# Substitutions in a nanobody directed at a Kineosporia LppA family lipoprotein

The target was an LppA family lipoprotein from Kineosporia, or possibly one domain of it: MSASMSQADAEKELQSRPSYEQGSKDYLAMLAEMRGVFDELAPDLKWTQKEPAEVSSGICAPPFQKIEAAESGTFEAGYAQGSTPDAAWPEAKQKLIDIAAQYGFTVVNELRDAPQDRAITISNGQDGTVEFGDYGNTTLAVNGSCLLHENATSGNPSGG

The starting nanobody, numbered sequentially along its chain like the target, was: QVQLVESGGGSVQAGGSLRLSCAASGTTQRIDYVGWFRQAPGKEREGVAALRIFNGRMYYADSVKGRFTVSLDNAKNTVYLQMNSLKPEDTALYYCAASHGIGISFYFKDLYDYWGQGTQVTVSA

Computed backbone of the complex, before any changes:
């Protein structure tokens, strides 16, 4: 189904999304808020990165792969040695979910939820996901949606 | 236990191409990332590219974006790194690495659980 979307439909979809530059700012702000949860509730985590950053970008997945002005970025809060304490985890998890929802990431998938074996993805209903992992080291990242750069020339939207 | 074996390294002139292979064997069902790292003489090992196995998402360092492509051959349980438009600064020992983790990126070398022995790439001016 996605592989059969026309070029014009794919371009129209991307025009309805934020720009790459605006999306990047939003993802970094979200990750900073999420880091704040862990700074409060798991202060012993030893983060390797001072602040969230974009770490990669590239060609979008189908059906957007031929749209040269579009990219998908990967943004990271970094990783930290250690885990959220079990007693703090229910609150930390709920706050992480609540922050993600403020940025449109509302589809939660809890792959694993055990001490030192936690994996959660939260999707935005597009191709973007927040990913949280804790396997003795803690990771927090966003794989961003496919977005058009602000200076992009896009094709004509299909009607409407 | 997972074993990773790199191959495909060699010497080329600037502008040339090479394809590196990373063949995985053993208990690979929980591997989520396969990443390529490189280490030039006198430099830290750095992330180059990675492939998230489950969904095929690909990641590239800025220095190689547009020139390198990572891909997967499902039948051979092998990940490739196609390196085009090679430059002398790409000269390095290239390593394949694999991780059980979720939410990691290619440049967090400390989070990769399994490593190959490395294959040398040399690009002459």
């Amino acid at each position: 189904m996605s592989a059969s979307m026309s070029q014009a439909d794919a371009e129209k979809e991307l025009q309805s999304r934020p720009s790459y530059e605006q999306g990047s700012k939003d993802y970094l702000a979200m990750l900073a808020e999420m880091r704040g949860v862990f700074d409060e509730l798991a202060p012993d985590l030893k983060w390797t990165q001072k602040e969230p950053a974009e770490v990669s970008s590239g060609i979008c997945a189908p059906p957007f792969q031929k749209i040269e002005a579009a990219e998908s970025g990967t943004f990271e809060a970094g990783y930290a040695q250690g885990s959220t304490p079990d007693a703090a985890w229910p609150e930390a998890k709920q706050k992480l979910i609540d922050i993600a929802a403020q940025y449109g990431f509302t589809v939660v998938n809890e792959l694993r939820d055990a001490p030192q074996d936690r994996a959660i993805t939260i999707s935005n209903g597009q191709d973007g996901t927040v990913e949280f992992g804790d396997y003795g080291n803690t990771t927090l990242a966003v794989n961003g949606s496919c977005l058009l750069h602000e200076n992009a020339t896009s094709g004509n939207p299909s009607g409407g | 236990q997972v074993q990773l074996v790199e191959s495909g390294g060699g010497s080329v002139q600037a502008g040339g191409s090479l394809r590196l292979s990373c063949a995985a064997s053993g208990t690979t069902q929980r591997i989520d990332y396969v990443g390529w790292f490189r280490q030039a003489p006198g430099k830290e090992r750095e992330g180059v590219a990675a492939l998230r196995i489950f969904n095929g998402r690909m990641y590239y360092a800025d220095s190689v974006k547009g020139r390198f492509t990572v891909s997967l051959d499902n039948a051979k349980n092998t990940v490739y790194l196609q390196m085009n438009s090679l430059k002398p600064e790409d000269t390095a020992l290239y390593y394949c690495a694999a991780s059980h983790g979720i939410g990691i990126s290619f440049y967090f070398k400390d989070l990769y659980d399994y490593w190959g022995q490395g294959t040398q790439v040399t690009v002459s001016a």

Every structure and binding outcome described here came from computation, and none was measured experimentally.

## p.Arg57Ser and p.Ile102Leu

The first mutant replaced binder Arg57 in CDR2 with serine and Ile102 in CDR3 with leucine. Neither had assignable contacts, because the starting design could not be placed reliably on the target. Predicted binding was essentially unchanged. Placement stayed uncertain, and the starting design remained the parent, the design on which further substitutions were made.

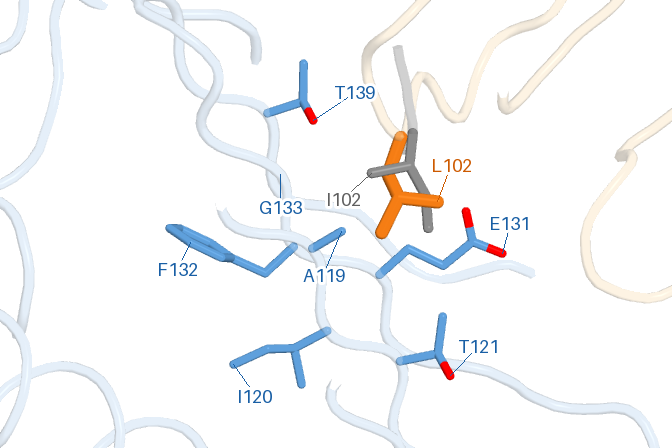
The p.Ile102Leu site, with the old side chain in gray, the new in orange, and target residues including Ala119, Glu131 and Phe132 in blue. Dashes in these pictures mark polar contacts in a single prediction; the description keeps to bonds found in a majority of the models.

## p.Tyr59Phe and p.Gly103Asp

Binder Tyr59 in CDR2 lost its hydroxyl, and Gly103 in CDR3 gained an acidic side chain; the partners of both were unknown. The pair reduced predicted binding. No dependable pose emerged to explain why.

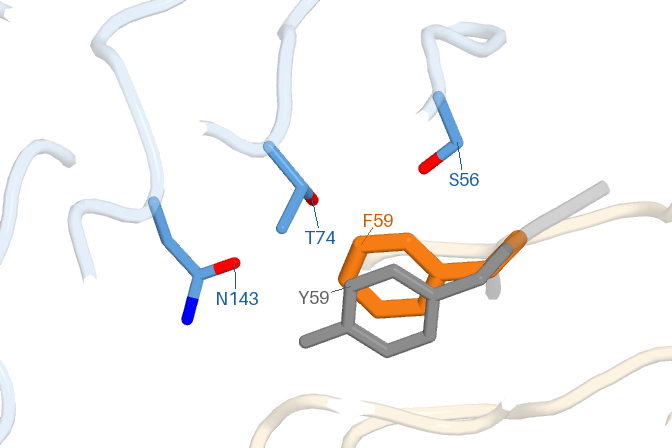
The p.Tyr59Phe site with target Ser56, Thr74 and Asn143.

## p.Ile104Arg and p.Ser105Asn

In the binder's CDR3, Ile104 and Ser105, also without defined contacts, became arginine and asparagine. Predicted binding was reduced. The mutant's position on the target was unresolved, so the loss could not be traced to any interaction.

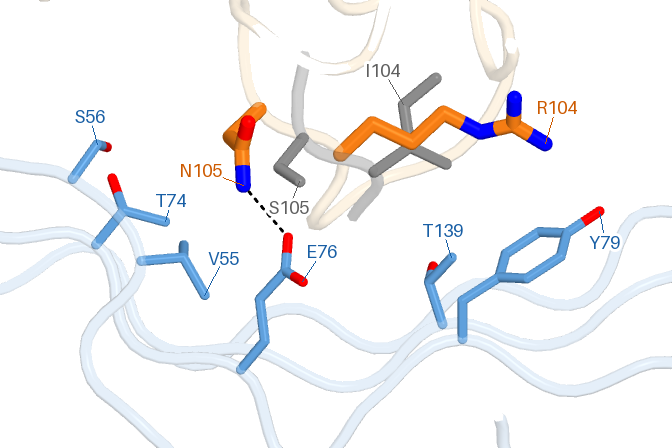
The p.Ile104Arg and p.Ser105Asn sites with target residues including Glu76, Tyr79 and Thr139.

## p.Ile102Glu and p.Gly103His

Glutamate and histidine replaced binder Ile102 and Gly103, CDR3 neighbours with no established partners. This mutant also had reduced predicted binding. Without a trustworthy pose, the effects of charge and bulk could not be assessed.

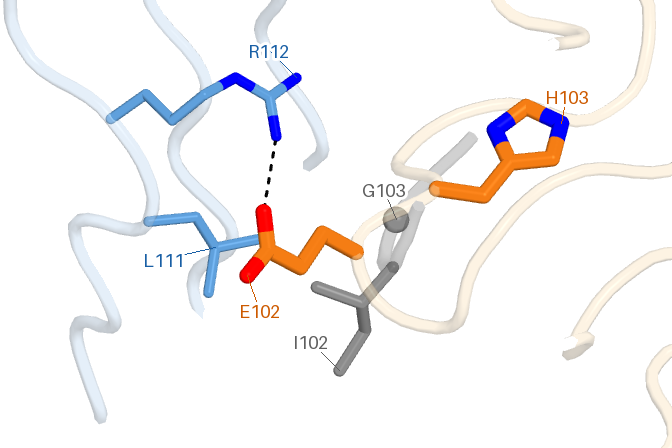
The p.Ile102Glu and p.Gly103His sites with target Leu111 and Arg112, the old binder laid onto the new pose.

## p.Phe54Tyr and p.His100Arg

Binder Phe54 in CDR2 became tyrosine and His100 in CDR3 became arginine, again with no known contacts beforehand. Predicted binding improved, and the mutant became the parent.

A pose could now be described. Tyr54 grazed target Thr121, Thr129 and Glu131, while the backbone of Arg100 hydrogen-bonded to target Arg112. The new hydroxyl or the longer, charged side chain may have helped settle the nanobody, but their contributions were not separated.

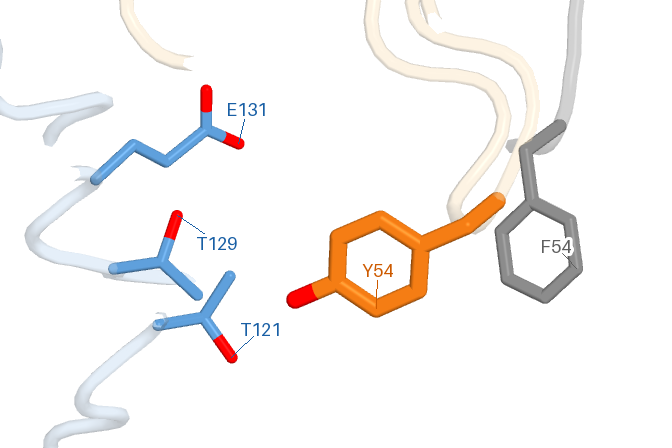
The p.Phe54Tyr site with target Thr121, Thr129 and Glu131.

## p.Ile104Phe

Binder Ile104 in CDR3, which rested against target Thr139, was changed to phenylalanine. The substitution improved predicted binding and was carried forward.

Phe104 kept the Thr139 contact, and binder Tyr54 gained a hydrogen bond to target Glu131. The broader ring may have covered this strand surface better and seated CDR2 more favorably.

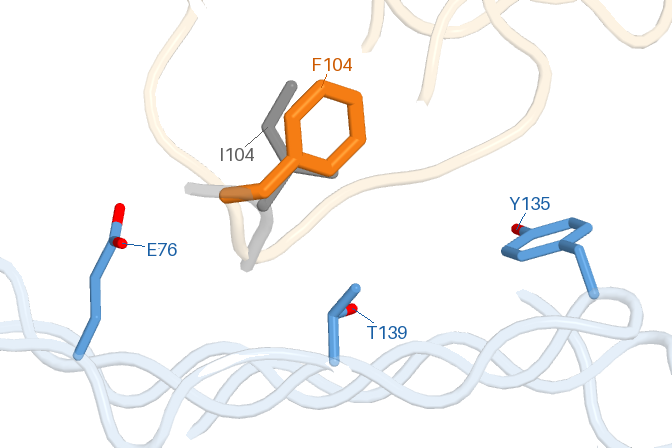
The p.Ile104Phe site with target Glu76, Tyr135 and Thr139.

## p.Arg52His

Histidine replaced binder Arg52, a CDR2 residue that formed a salt bridge with target Glu131. Predicted binding was reduced, so the parent stood. His52 made no consistent target contact, probably because the shorter, mostly neutral side chain could not reproduce the ion pair.

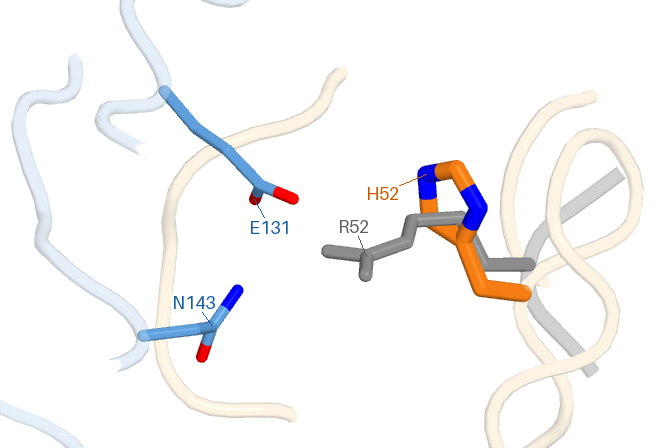
The p.Arg52His site with target Glu131 and Asn143.

## p.Arg100Asp

Binder Arg100 in CDR3, which in this parent lay against target Tyr135, became aspartate. Predicted binding was greatly reduced, and the nanobody could no longer be placed reliably. Shortening the side chain and reversing its charge may have removed an anchor, although no contacts were available to confirm this.

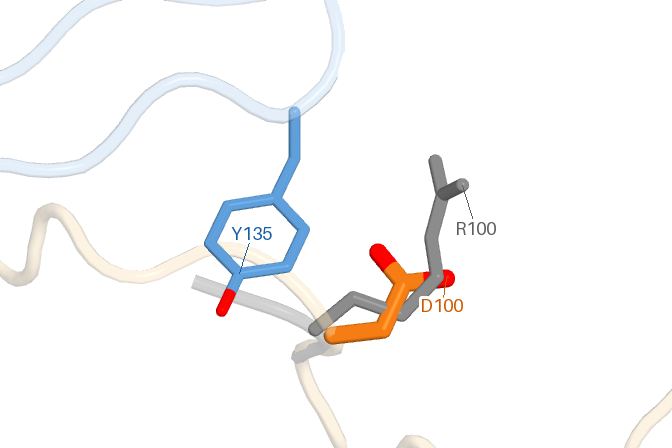
The p.Arg100Asp site with target Tyr135, the mutant laid onto the parent's pose.

## p.Arg52Ala and p.Gly101Leu

Binder Arg52, the CDR2 partner of target Glu131, was shortened to alanine, and Gly101 in CDR3, which only brushed target Tyr135, became leucine. Together they greatly improved predicted binding, giving a new parent.

Leu101 nestled against target Gly133, Asp134, Tyr135, Asn137 and Thr139, whereas Ala52 had no lasting contact. Binder Asn55 gained a hydrogen bond to Glu131, and binder Arg100 packed against target Arg112 despite their like charges. Binder Arg30 lost its salt bridge to target Asp117.

Leucine plausibly filled space that glycine had left empty, outweighing the lost ion pairs. Neither substitution was tested alone, however, so the gain belonged to the pair.

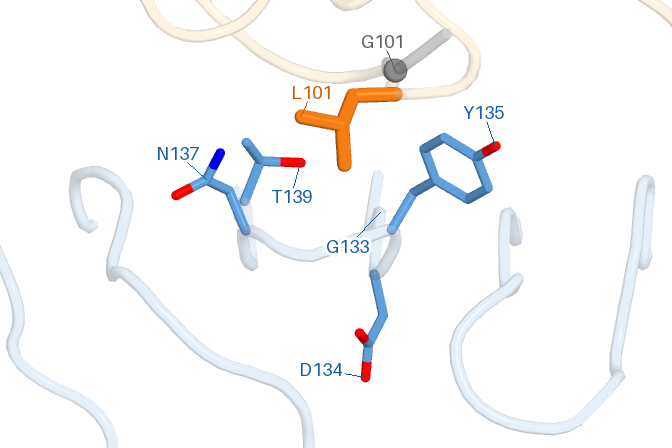
The p.Gly101Leu site with target Gly133, Asp134, Tyr135, Asn137 and Thr139.

## p.Phe108Asn

Asparagine replaced binder Phe108, a CDR3 residue that leaned on target Tyr79. Predicted binding was about the same, and the parent was retained. Asn108 scarcely reached Tyr79, and binder Phe104 lost its packing against target Thr139. The aromatic contact at position 108 therefore seemed dispensable, though the contacts did not explain why these losses cost so little.

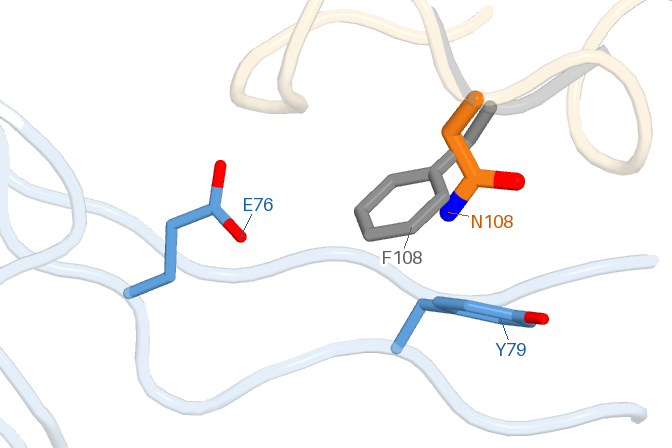
The p.Phe108Asn site with target Glu76 and Tyr79.

## p.Gly103Lys

Binder Gly103 in CDR3, whose backbone hydrogen-bonded to target Glu131, became lysine. A large reduction in predicted binding followed.

Lys103 lay against target Thr139 and formed no salt bridge with Glu131. The backbone bond disappeared, as did the contact between binder Phe104 and Thr139. The loop probably needed glycine's small size or conformational freedom to approach the strands closely.

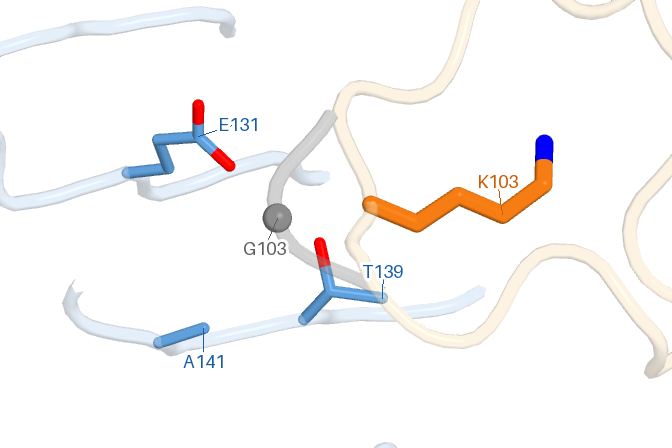
The p.Gly103Lys site with target Glu131, Thr139 and Ala141.

## p.Leu101His and p.Gly103Asn

Binder Leu101, which covered the target patch around Gly133, Tyr135 and Thr139, became histidine, while Gly103, bonded to target Glu131, became asparagine. Predicted binding was sharply reduced.

The pose shifted, leaving His101 against only target Tyr135 and Asn137. Asn103 hydrogen-bonded to the Glu131 backbone and, through its own backbone, to Thr139, also packing against both and target Leu140. Binder Tyr33 replaced Asn55 as a hydrogen-bond partner of Glu131. The new polar contacts apparently did not repay the disturbed CDR3 fit, for which either substitution could have been responsible.

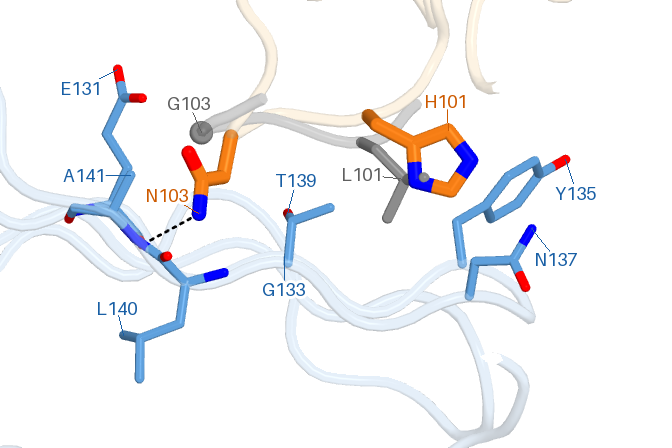
The p.Leu101His and p.Gly103Asn sites with target residues including Glu131, Tyr135, Asn137 and Thr139.

## p.Leu101Asn and p.Asp113Trp

Binder Leu101, on the same patch, became asparagine, and Asp113, a CDR3 residue touching target Tyr135, became tryptophan. This combination greatly reduced predicted binding.

Asn101 still touched target Gly133 and Tyr135, and hydrogen-bonded to Thr139 and the backbones of Asp134 and Asn137. Trp113 stayed against Tyr135, but binder Ile102 lost its packing with target Glu131. Burying an amide requires stripping away water, so the new bonds may have been worth less than leucine's nonpolar packing. The bulky tryptophan could also have contributed.

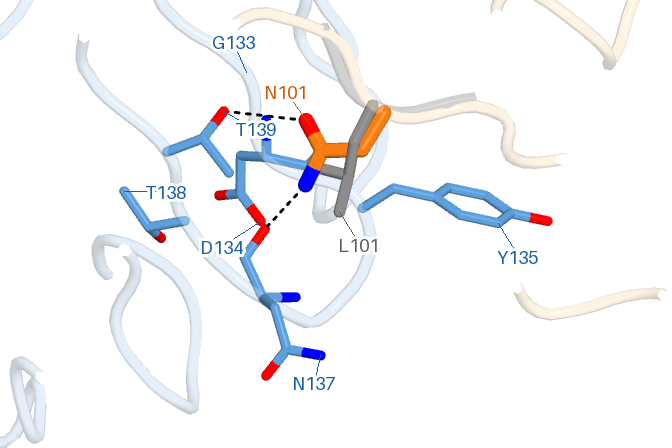
The p.Leu101Asn site with target residues including Asp134, Tyr135, Asn137 and Thr139.

## p.Tyr33Val

Valine replaced binder Tyr33 in CDR1, which had no persistent target contact. Predicted binding was effectively unchanged, and the substitution was not kept. Val33 likewise had no steady partner, consistent with a peripheral role, although binder Arg100 gained packing against target Asp117.

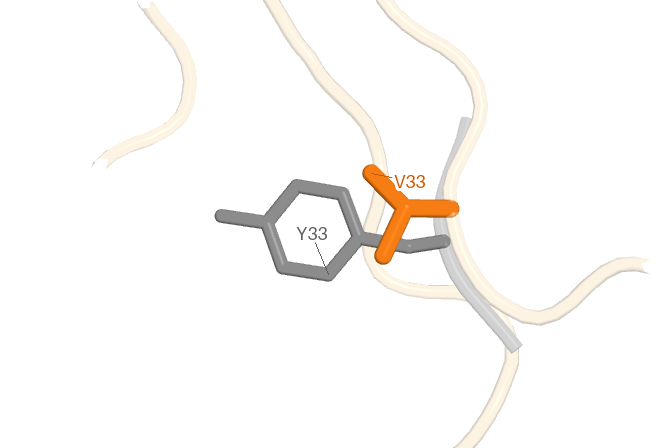
The p.Tyr33Val site, with no target residue near enough to be drawn.

## p.Phe104Val

Binder Phe104, the CDR3 ring resting on target Thr139, became valine. The substitution reduced predicted binding.

Val104 hardly met Thr139, and target Glu131 lost its packing with binder Tyr54 and its hydrogen bonds to Asn55 and Gly103. New contacts between binder Tyr59 and target Asn143 did not compensate. Since phenylalanine had also outperformed isoleucine, a broad ring seemed to support the surrounding interface better than a branched aliphatic group.

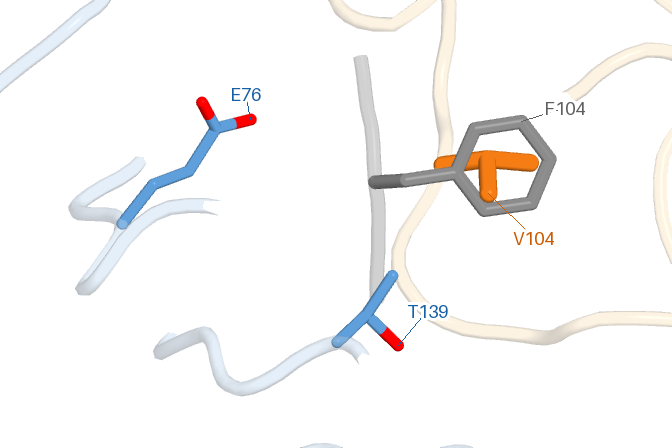
The p.Phe104Val site with target Glu76 and Thr139.

## p.Arg100Leu

Leucine replaced binder Arg100 in CDR3, which formed a salt bridge with target Asp117, lay against Arg112 and Tyr135, and bonded to Arg112 through its own backbone. Predicted binding was reduced.

Leu100 preserved the backbone bond and the Tyr135 contact, while binder Arg30 took over the bridge to Asp117. Binder Ile102 and Gly103 lost contacts with target Glu131, and binder Asp113 left Tyr135. Arginine probably supplied both packing and a useful charge; leucine offered only packing, and the earlier aspartate was poorly suited to either.

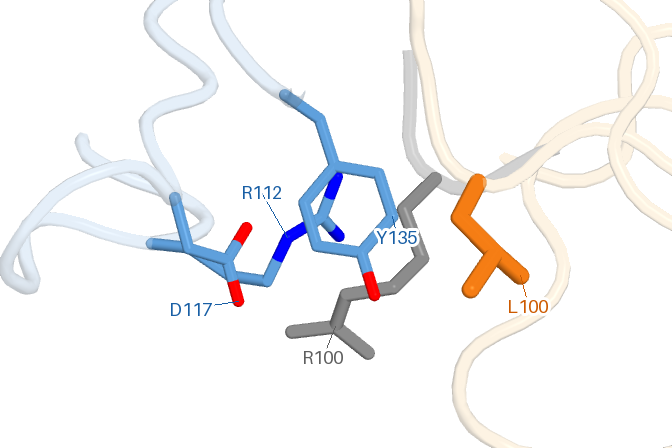
The p.Arg100Leu site with target Arg112, Asp117 and Tyr135.

## p.Ile102Met

Binder Ile102 in CDR3 became methionine. It had sat among target Leu111, Ala119, Glu131 and Phe132, with its backbone hydrogen-bonded to Thr139. Predicted binding was greatly reduced.

Met102 kept that bond and the Ala119 and Glu131 contacts, but exchanged Leu111 and Phe132 for target Thr121. Binder Asn55 lost its bond to Glu131, and binder Asp113 its contact with target Tyr135. Hydrophobicity alone thus seemed insufficient, with a compact, branched shape fitting better. The earlier leucine substitution, paired and lacking a reliable pose, offered little further evidence.

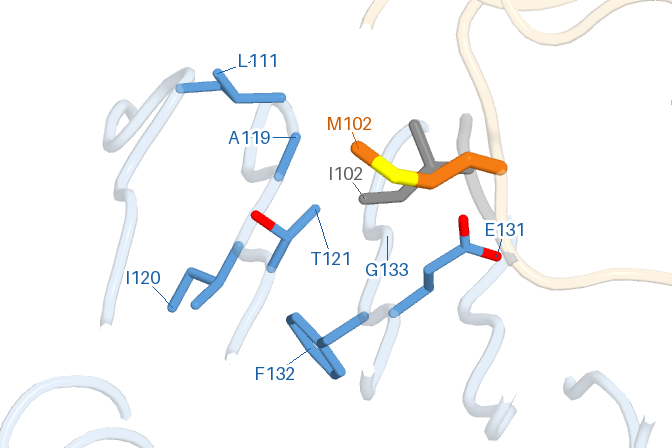
The p.Ile102Met site with target residues including Leu111, Ala119, Thr121 and Phe132.

## p.Asp32Phe and p.Gly103Ala

Binder Asp32 in CDR1, salt-bridged to target Arg112, became phenylalanine, and Gly103, with its backbone bond to target Glu131, became alanine. The mutant showed greatly reduced predicted binding.

Both interactions gave way to packing, Phe32 against target Leu111 and Ala119, and Ala103 against Glu131 and Thr139. Binder Asn55 lost its bond to Glu131, and binder Arg30 approached the like-charged Arg112. Removing a countercharge from this arginine-rich region, crowding position 103, or both could explain the result.

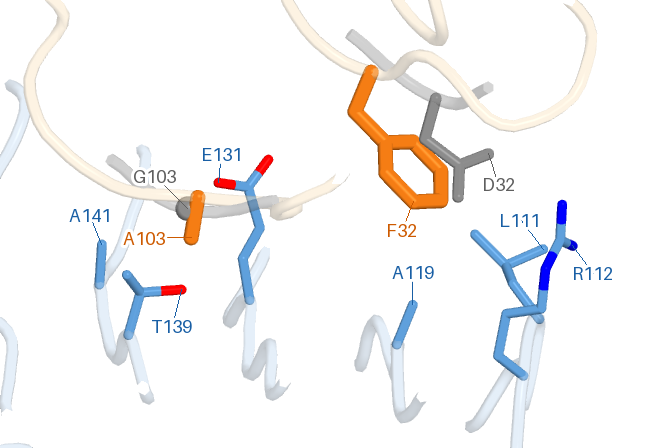
The p.Asp32Phe and p.Gly103Ala sites with target residues including Leu111, Arg112, Glu131 and Thr139.

## The resulting design and what the predictions favored

The best design carried p.Arg52Ala, p.Phe54Tyr, p.His100Arg, p.Gly101Leu and p.Ile104Phe: QVQLVESGGGSVQAGGSLRLSCAASGTTQRIDYVGWFRQAPGKEREGVAALAIYNGRMYYADSVKGRFTVSLDNAKNTVYLQMNSLKPEDTALYYCAASRLIGFSFYFKDLYDYWGQGTQVTVSA

Its predicted binding was greatly improved over the start, with a confidently modelled interface lying mainly on the target's strands.

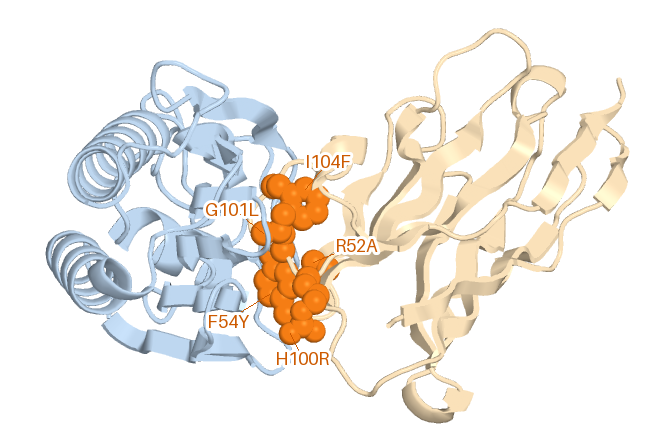
The whole final complex, with the target in pale blue, the binder in pale orange and side chains differing from the start as orange spheres.

The predictions favored an interface carried by binder positions 100 to 104. Arginine suited position 100, reaching target Asp117 and Tyr135. Nonpolar leucine at 101 covered the target patch around Gly133 and Asn137, and branched isoleucine at 102 fitted among target Leu111, Ala119 and Phe132. Glycine at 103 bonded through its backbone to target Glu131, and an aromatic ring at 104 lay against target Thr139.

Around this core, the favored design paired acidic binder Asp32 with target Arg112, and polar Tyr54 and Asn55 with target Glu131, although these contributions were never isolated. Binder positions 33 and 108 each tolerated a smaller residue.

The predictions argued against removing the positive charge at 100, placing methionine at 102 or shrinking the side chain at 104. Polar residues at 101 fared poorly in paired substitutions, and every mutant with a side chain at 103 had reduced predicted binding, though only lysine was tested alone. Overall, they favored preserving the close fit of CDR3 over adding hydrogen bonds or bulk at its expense.